A binder for this site on the DUF5615 domain-containing protein from Alphaproteobacteria faced a mixed chemical problem. Exposed phenylalanines lay beside a strand crowded with arginines, so the binder had to cover nonpolar surface while accommodating positive charge. Arginine itself poses both demands, with a hydrocarbon stem that can be buried and a charged tip that needs water or a polar partner.

The target sequence was: MTARLLVDQCVSRTLVEPIFSPLADVLFVWDAARNAVDEDVLALACAEDRILMTEDFDFGRLIFGDRLPAPPGLIHLVLEGMSRREREERLFAHAVGLLARAQDRFVVISKDAIRARRLR

The starting design, a 63-residue minibinder, was: QLPYPVTDEIWKAFMETFMKEKPAGATKAEANNPKKIYDLDDTVDQLLARVTKEVLKKKKKKQ

Modelled complex:
């Protein structure tokens, strides 16, 4: 069973495509909904039944504060303070685990930690 | 169950707790292991409700 991922426009395509496209069915907002607002990106993730990958904190507020429908999973990348090489190494090391854990979960990965909680 | 506005303060406190809360049964060293994915017990809604209550309590106490 292959994970289905939607990658938000704020996430570097050159960073994530080589790492995740071999492991998952990846759709990029750049291709499918270029310059879409966050609500439309969220709606696309829900309509396409795709785990949403983003660096943007606003998706959590839209889902949990504004009560918009949750996607099948949410992966939040906290990459601040990491060099490009560190980002590549960290995401490469954890890509399989992130995809395995993201269904029905909010997963946050930072330099120092990876945490997951059920959406429901 | 009631919808509440999630202010920036509440969301910031939520994210801090989300990332720093120690998994049940984990040592301090285990909780800070960058190679391990921790799947914590309560849901996002449950954590958000708890954090919202603490933020509001802190504001009342400050008064």
């Amino acid at each position: 069973m292959t994970a289905r991922l939607l990658v938000d426009q704020c996430v570097s395509r050159t960073l994530v495509e080589p790492i995740f496209s071999p492991l998952a069915d990846v759709l990029f907002v750049w291709d499918a909904a270029r310059n879409a607002v966050d609500e439309d990106v969220l709606a696309l993730a829900c309509a396409e039944d795709r785990i949403l990958m983003t660096e943007d904190f606003d998706f959590g507020r839209l889902i949990f504060g504004d009560r918009l429908p949750a996607p099948p999973g949410l992966i939040h990348l906290v990459l601040e303070g990491m060099s490009r090489r560190e980002r590549e190494e960290r995401l490469f090391a954890h890509a399989v685990g992130l995809l395995a854990r993201a269904q029905d979960r909010f997963v946050v990965i930072s330099k120092d930690a990876i945490r997951a909680r059920r959406l429901r | 169950q009631l919808p509440y506005p999630v202010t920036d303060e509440i969301w910031k406190a939520f994210m801090e707790t989300f990332m720093k809360e120690k998994p049940a049964g984990a040592t301090k060293a285990e909780a800070n292991n960058p190679k391990k994915i921790y799947d914590l017990d309560d849901t996002v809604d449950q954590l958000l409700a708890r954090v919202t209550k603490e933020v509001l309590k802190k504001k009342k106490k400050k008064q």

Every structure and binding outcome described here was predicted by computation, and none was measured.

The binder's first helix lay across target F57, F64, F106 and V108. A long loop ran beside the target strand from I114 to R118 and led into the third helix, which returned to F64. Each trial edited the parent, the best design up to that point. Edited positions always belong to the binder.

Trial 1 was K36R+D42Y+L48F. In the loop, K36 grazed target I114 and D42 formed a salt bridge with R117, while L48 in the third helix rested on F64. The result was a large predicted loss. The binder could not be placed reliably, so there were no new contacts to read. Removing an ion pair and crowding F64 were both possible causes.

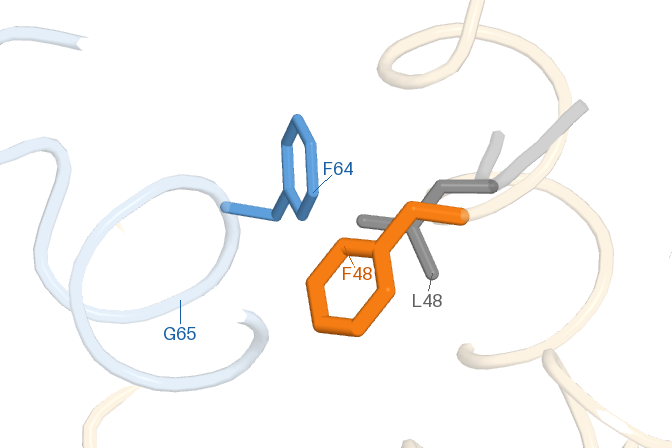
L48F is shown near target F64 and G65, with the old side chain gray, the new one orange and target residues blue. Only one of the repeated predictions is pictured each time, with dashes for its possible hydrogen bonds; a bond that most other predictions lack is treated as absent in the text.

Trial 2, D41S, changed a loop residue whose backbone hydrogen-bonded to target R118. Predicted binding was essentially unchanged, and the starting design remained the parent. Serine kept only a glancing contact with R118, suggesting that neither the acid nor that bond contributed much.

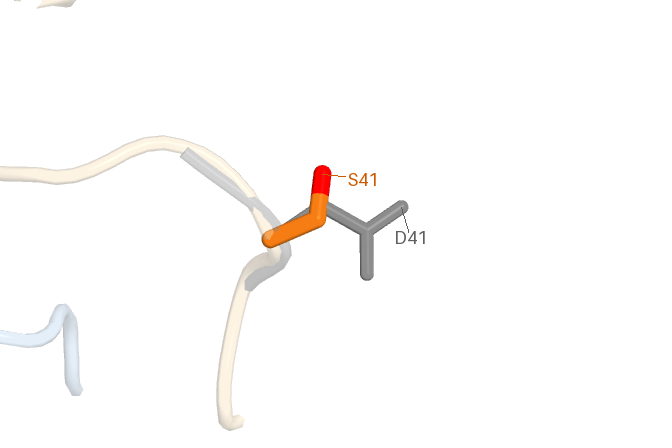
D41S is shown, with no target residue near enough to be drawn.

Trial 3 combined N33L+K36Y+L40G in the loop. N33 and K36 only brushed target D112 and I114, respectively, whereas L40 lay against R115 and R117 and paired its backbone with A116. The prediction stayed level, and the edits were set aside. L33 found no lasting partner, Y36 formed a backbone bond with I114, and G40 kept the one with A116. Main-chain pairing may have made up for the missing leucine side chain.

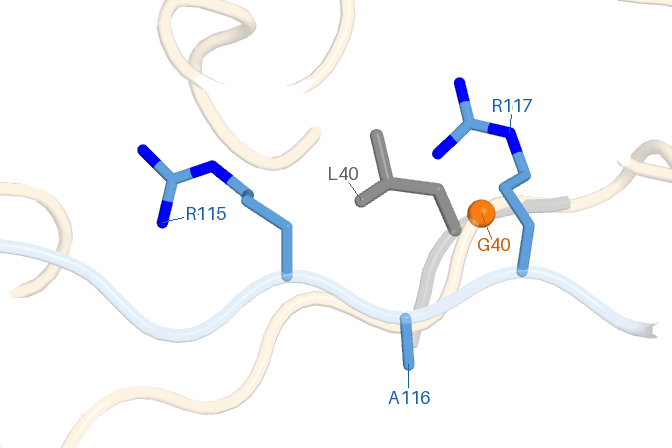
L40G is shown beside target R115, A116 and R117.

Trial 4 was W11Y+D42N+T43D. W11 in the first helix covered target G60 and F64, D42 paired with R117, and T43 leaned on R118 and R120. There was no appreciable predicted change, so the parent stood. Y11 touched F57 and G60, D43 kept the threonine's neighbors, and N42 traded the salt bridge for a backbone hydrogen bond to R117. That ion pair appeared dispensable, at least in this combination.

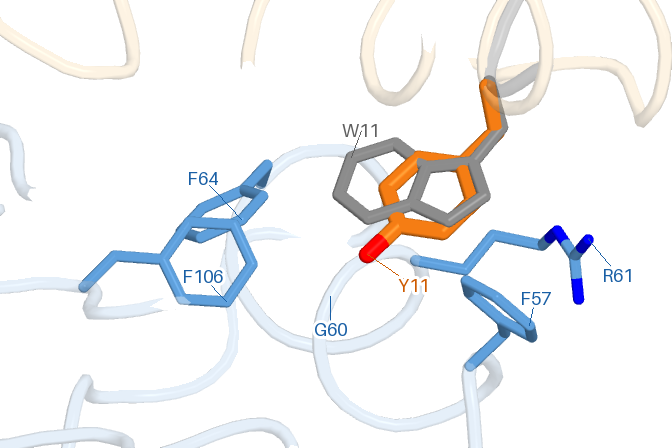
W11Y is shown among target F57, G60, R61, F64 and F106.

Trial 5 introduced K36I+Y38D+L40P. K36 hardly reached the target, but Y38 paired its backbone with I114 and A116, L40 paired with A116, and both touched R115. The predicted outcome was a draw, and the parent was retained. I36 settled against target G97, R101 and I114, and D38 formed salt bridges with R101 and R105. The backbone bonds to A116 disappeared, as expected in part from proline's lack of an amide hydrogen. The loop seemed to have exchanged one set of contacts for another of similar worth.

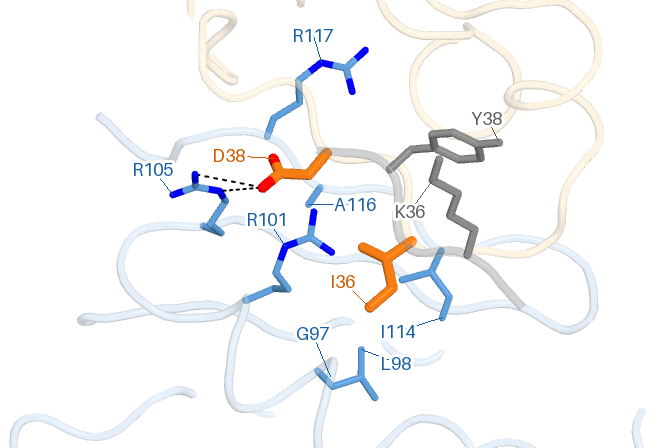
Y38D and K36I are shown with target residues including G97, R101, R105, I114 and A116.

Trial 6, I37R+L47E+L48E, replaced nonpolar residues with charged ones. Loop residue I37 sat against target G97, R101 and I114, while L47 and L48 in the third helix touched R117 and F64, respectively. A large predicted loss followed, with no dependable bound arrangement. Burying charges is costly, and R37 could also have been repelled by R101, but no single edit could be blamed.

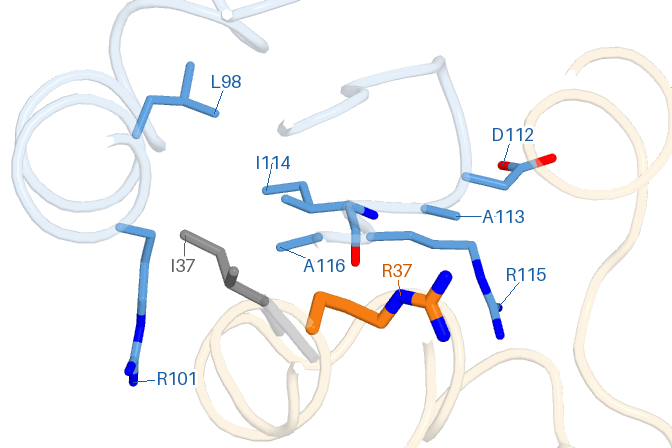
I37R is shown near target L98, R101, I114 and A116.

Trial 7 made the single edit K35N, at a loop lysine that just reached target H94. It gave a predicted gain and became the parent. Asparagine lay against H94 and hydrogen-bonded to both H94 and R90. Its short, neutral amide can donate and accept hydrogen bonds, and probably suited this spot better than a long cation close to an arginine.

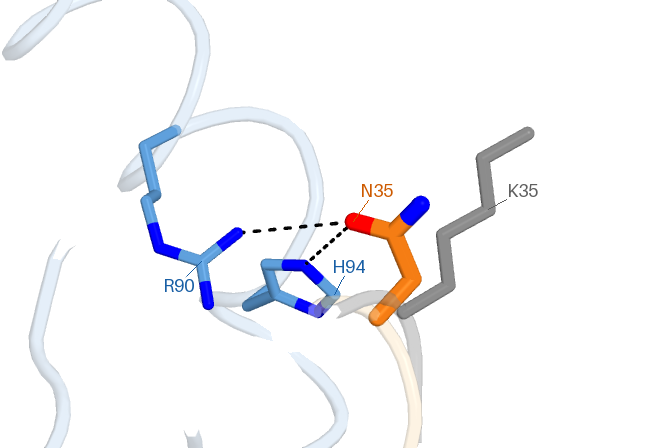
K35N is shown with target R90 and H94.

Trial 8 was A31I+D39M+T43V. The backbone of A31, in the second helix, bonded to target R115. In the loop, D39 formed a salt bridge with R105, and T43 touched R118 and R120. The combination brought a predicted loss and was dropped. I31 and V43 had no persistent contacts, and M39 stayed against R105 and A116 without an ion pair. Binder F14 and F18 also lost touch with target F106. Greater hydrophobicity apparently could not replace the lost interactions.

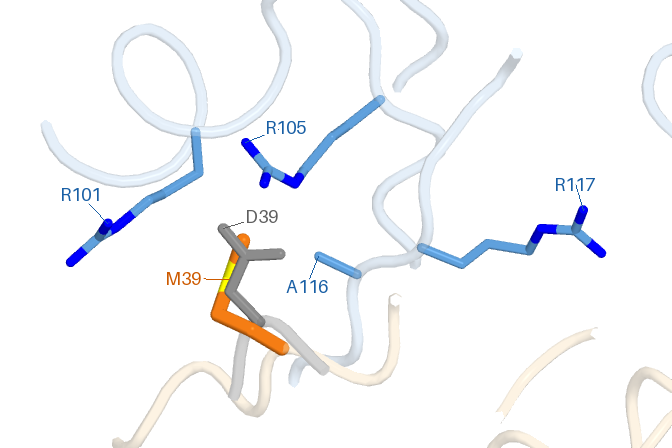
D39M is shown near target R101, R105, A116 and R117.

Trial 9 tested Y38F+L40F+V44T. Y38 and L40 paired with the target strand through their backbones, their side chains lying on R115 and R117, respectively. V44, at the start of the third helix, touched F64 and F106 and made a backbone bond with R118. This was a predicted gain, and all three edits were carried forward. F38 preserved the tyrosine's contacts, F40 spanned R115 and R117, and T44 added a side-chain hydrogen bond to the backbone of R118. An aromatic face against arginines and a well-placed hydroxyl were both plausible contributors.

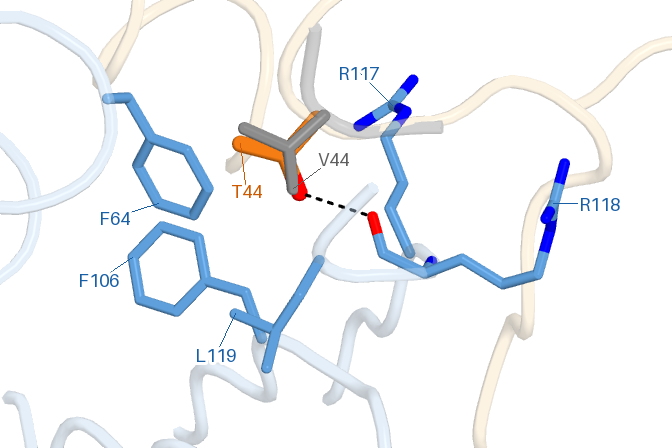
V44T is shown with target F64, F106, R117, R118 and L119.

Trial 10 was W11F+F18Y+E54K. W11 now touched target F57, G60, R61 and F64 and hydrogen-bonded to the backbone of F57. Further along the first helix, F18 nestled among F106, V108, R115, A116 and R117. E54, in the third helix, had no regular target partner. The edits produced a predicted loss and were discarded. F11 lost the hydrogen bond and the F64 contact, while Y18 gained hydrogen bonds to the target backbone and K54 stayed clear. The new bonds may not have repaid the cost of taking a hydroxyl out of water, though the edits could not be separated.

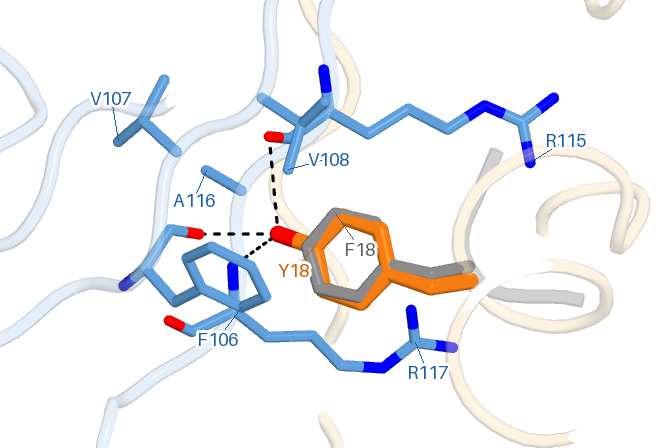
F18Y is shown among target F106, V108, R115, A116 and R117.

Trial 11, D39E, lengthened a loop acid that in this parent formed salt bridges with target R101 and R105. Predicted binding held steady, and aspartate was kept. Glutamate preserved both bridges, suggesting that these flexible arginines could accommodate either reach.

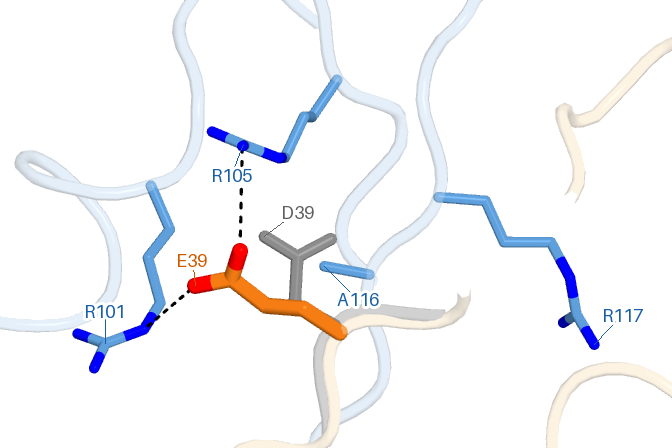
D39E is shown with target R101, R105, A116 and R117.

Trial 12 combined E21W+N33K+I37F, all in loops. E21 formed a salt bridge with target R117 and a backbone bond to R115, N33 skimmed D112, and I37 fitted against G97, R101 and I114. The predicted loss was large, and the parent stayed. W21 made only marginal contact with its arginines, and K33 had no lasting partner. F37 lay on R101 and A116, away from G97 and I114. The ring may have been a poor fit for the isoleucine's niche, and the design had also become more positive opposite a basic surface.

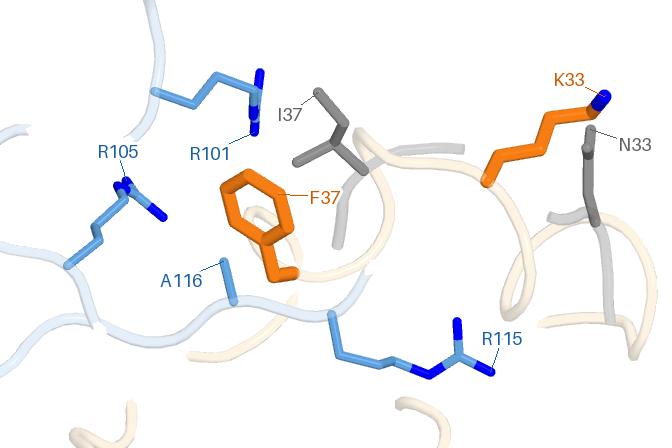
I37F and N33K are shown with target R101, R105, R115 and A116, the old binder being superimposed on the new pose.

Trial 13 was T7I+W11F+K28E. T7 in the first helix and K28 in the second made no consistent target contact, while W11 covered the patch from F57 to F64. A predicted gain made this design the parent. F11 touched target F57, R61, F64 and G65, and I7 and E28 remained outside the interface. The smaller ring may have fitted well here, or the added negative charge may have helped at a distance. Since W11F had also been part of the loss in trial 10, it could not be credited alone.

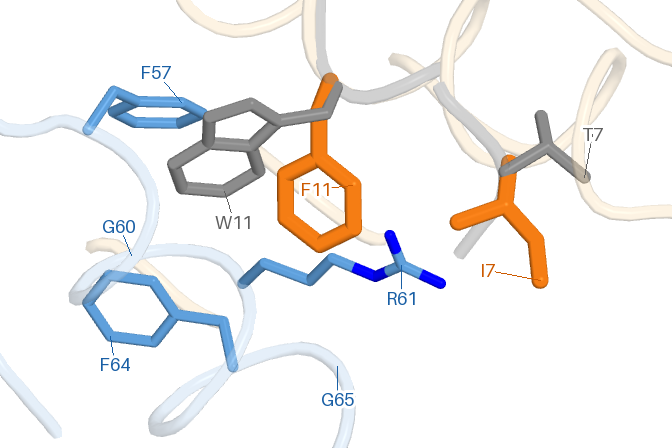
W11F and T7I are shown near target F57, G60, R61, F64 and G65.

Trial 14, F18W, enlarged the ring seated between target F106, V108 and the stretch from R115 to R117. It caused a large predicted loss and was not kept. Tryptophan retained those neighbors and added a hydrogen bond to the backbone of R115, but binder M15 lost contact with F106, and M19 with A113 and R115. The bulkier ring probably disturbed the seating of the helix.

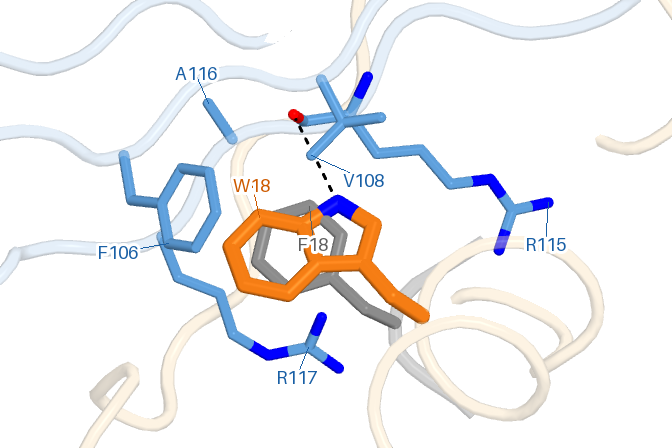
F18W is shown among target F106, V108, R115, A116 and R117.

Trial 15 was N33D, at the loop position that only brushed target D112. The outcome was a predicted gain, and the edit entered the parent. Aspartate made the same faint contact, with another acid at that, so the contacts did not explain the result. Longer-range attraction to the site's arginines was one possibility.

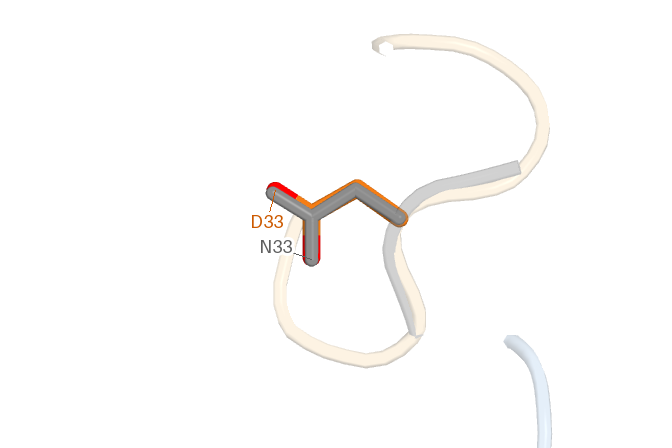
N33D is shown, with no target residue lying within drawing distance.

Trial 16, F18D, put a small acid in place of the ring that touched target F106, V108 and R115 through R117. The edit was rejected with a large predicted loss. D18 formed a salt bridge with R117 but gave up the ring's packing, and binder F14 lost contact with F57 and F64. An ion pair seemed a poor substitute for filling this hollow.

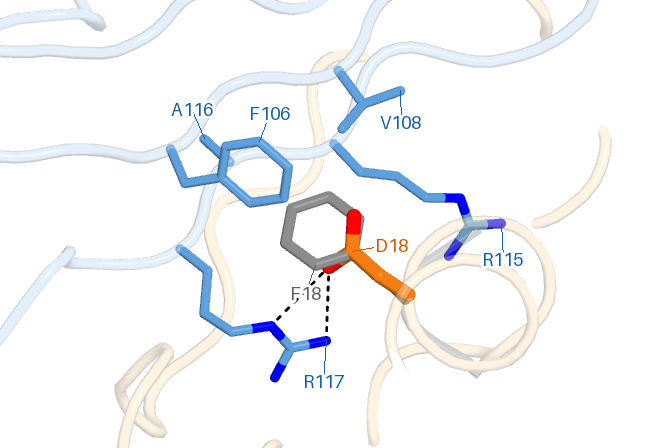
F18D is shown with target F106, V108, R115, A116 and R117.

Trial 17 was F18Y+A26V+D39E. F18 occupied its hollow beside target F106, loop residue A26 had no stable target contact, and D39 paired with R105. The set gave a large predicted loss, leaving the parent in place. Y18 hydrogen-bonded to the target backbone, while binder F14, M15 and M19 lost contacts with F57, V108 and A113, respectively. V26 stayed clear, and E39 bridged R101 and R105. Because D39E alone had been neutral in an earlier parent, suspicion fell mainly on the tyrosine.

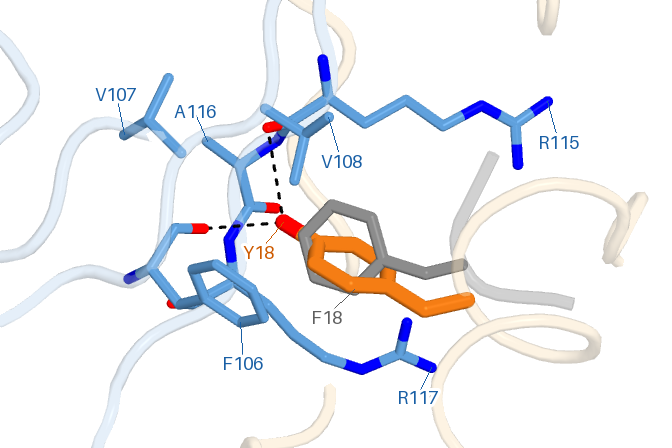
F18Y is shown against target F106, V108 and R115 through R117.

Trial 18 was F18Y+K36F+K62Q. F18 held the same hollow, K36 grazed target I114, and K62 at the end of the third helix had no regular partner. This too was a large predicted loss. F36 and Q62 added no substantial contact. Y18 again bonded to the target backbone, and binder F14 lost contact with F64. Although F18Y was never tested alone, every design carrying it fell behind its parent, consistent with a hollow that suited phenylalanine's size and lack of polarity.

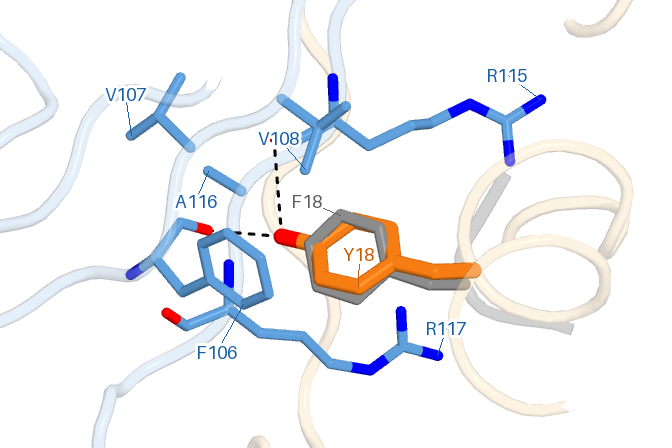
F18Y is shown near target F106, V107, V108, R115, A116 and R117.

The best design overall came from trial 15 and carried T7I+W11F+K28E+N33D+K35N+Y38F+L40F+V44T. It represented a large predicted gain over the start, and its interface was modelled with confidence.

Its sequence was: QLPYPVIDEIFKAFMETFMKEKPAGATEAEANDPNKIFDFDDTTDQLLARVTKEVLKKKKKKQ

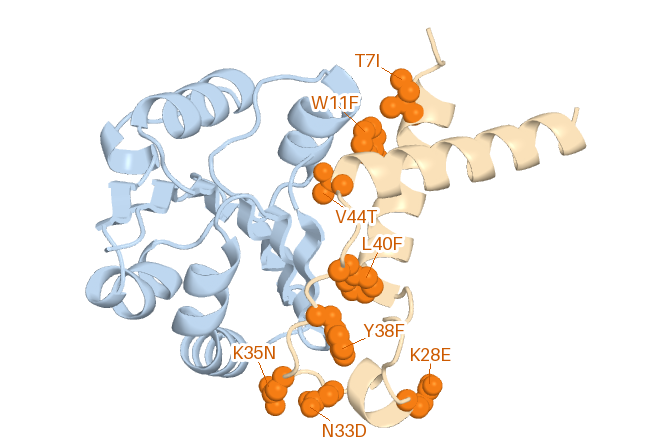
The final complex is shown with the target pale blue, the binder pale orange and the side chains that differed from the start as orange spheres.

The predictions favored a nonpolar first-helix face, with binder F11, F14, M15 and M19 covering the target surface around F57, F64, F106 and V108. The clearest preference was for phenylalanine at binder position 18, where larger, hydroxyl-bearing and acidic replacements all accompanied losses despite new polar bonds. Along the loop, the favored design paired the backbones of F38, F40 and T44 with the target strand, laid an aromatic ring across R115 and R117, and offered a small neutral amide at position 35 to target R90 and H94.

Acids suited the rim, with binder D8, E21, D39 and D45 meeting target R61, R117, R105 and R67, respectively. Either aspartate or glutamate served at position 39, and aspartate was preferred to asparagine at 33, while positions 41 and 42 appeared more forgiving. On the weaker evidence of combined edits, the predictions favored keeping aliphatic side chains at 37, 47 and 48 and avoiding charge or extra bulk there. Above all, they disfavored trading close nonpolar fit for an additional hydrogen bond or salt bridge.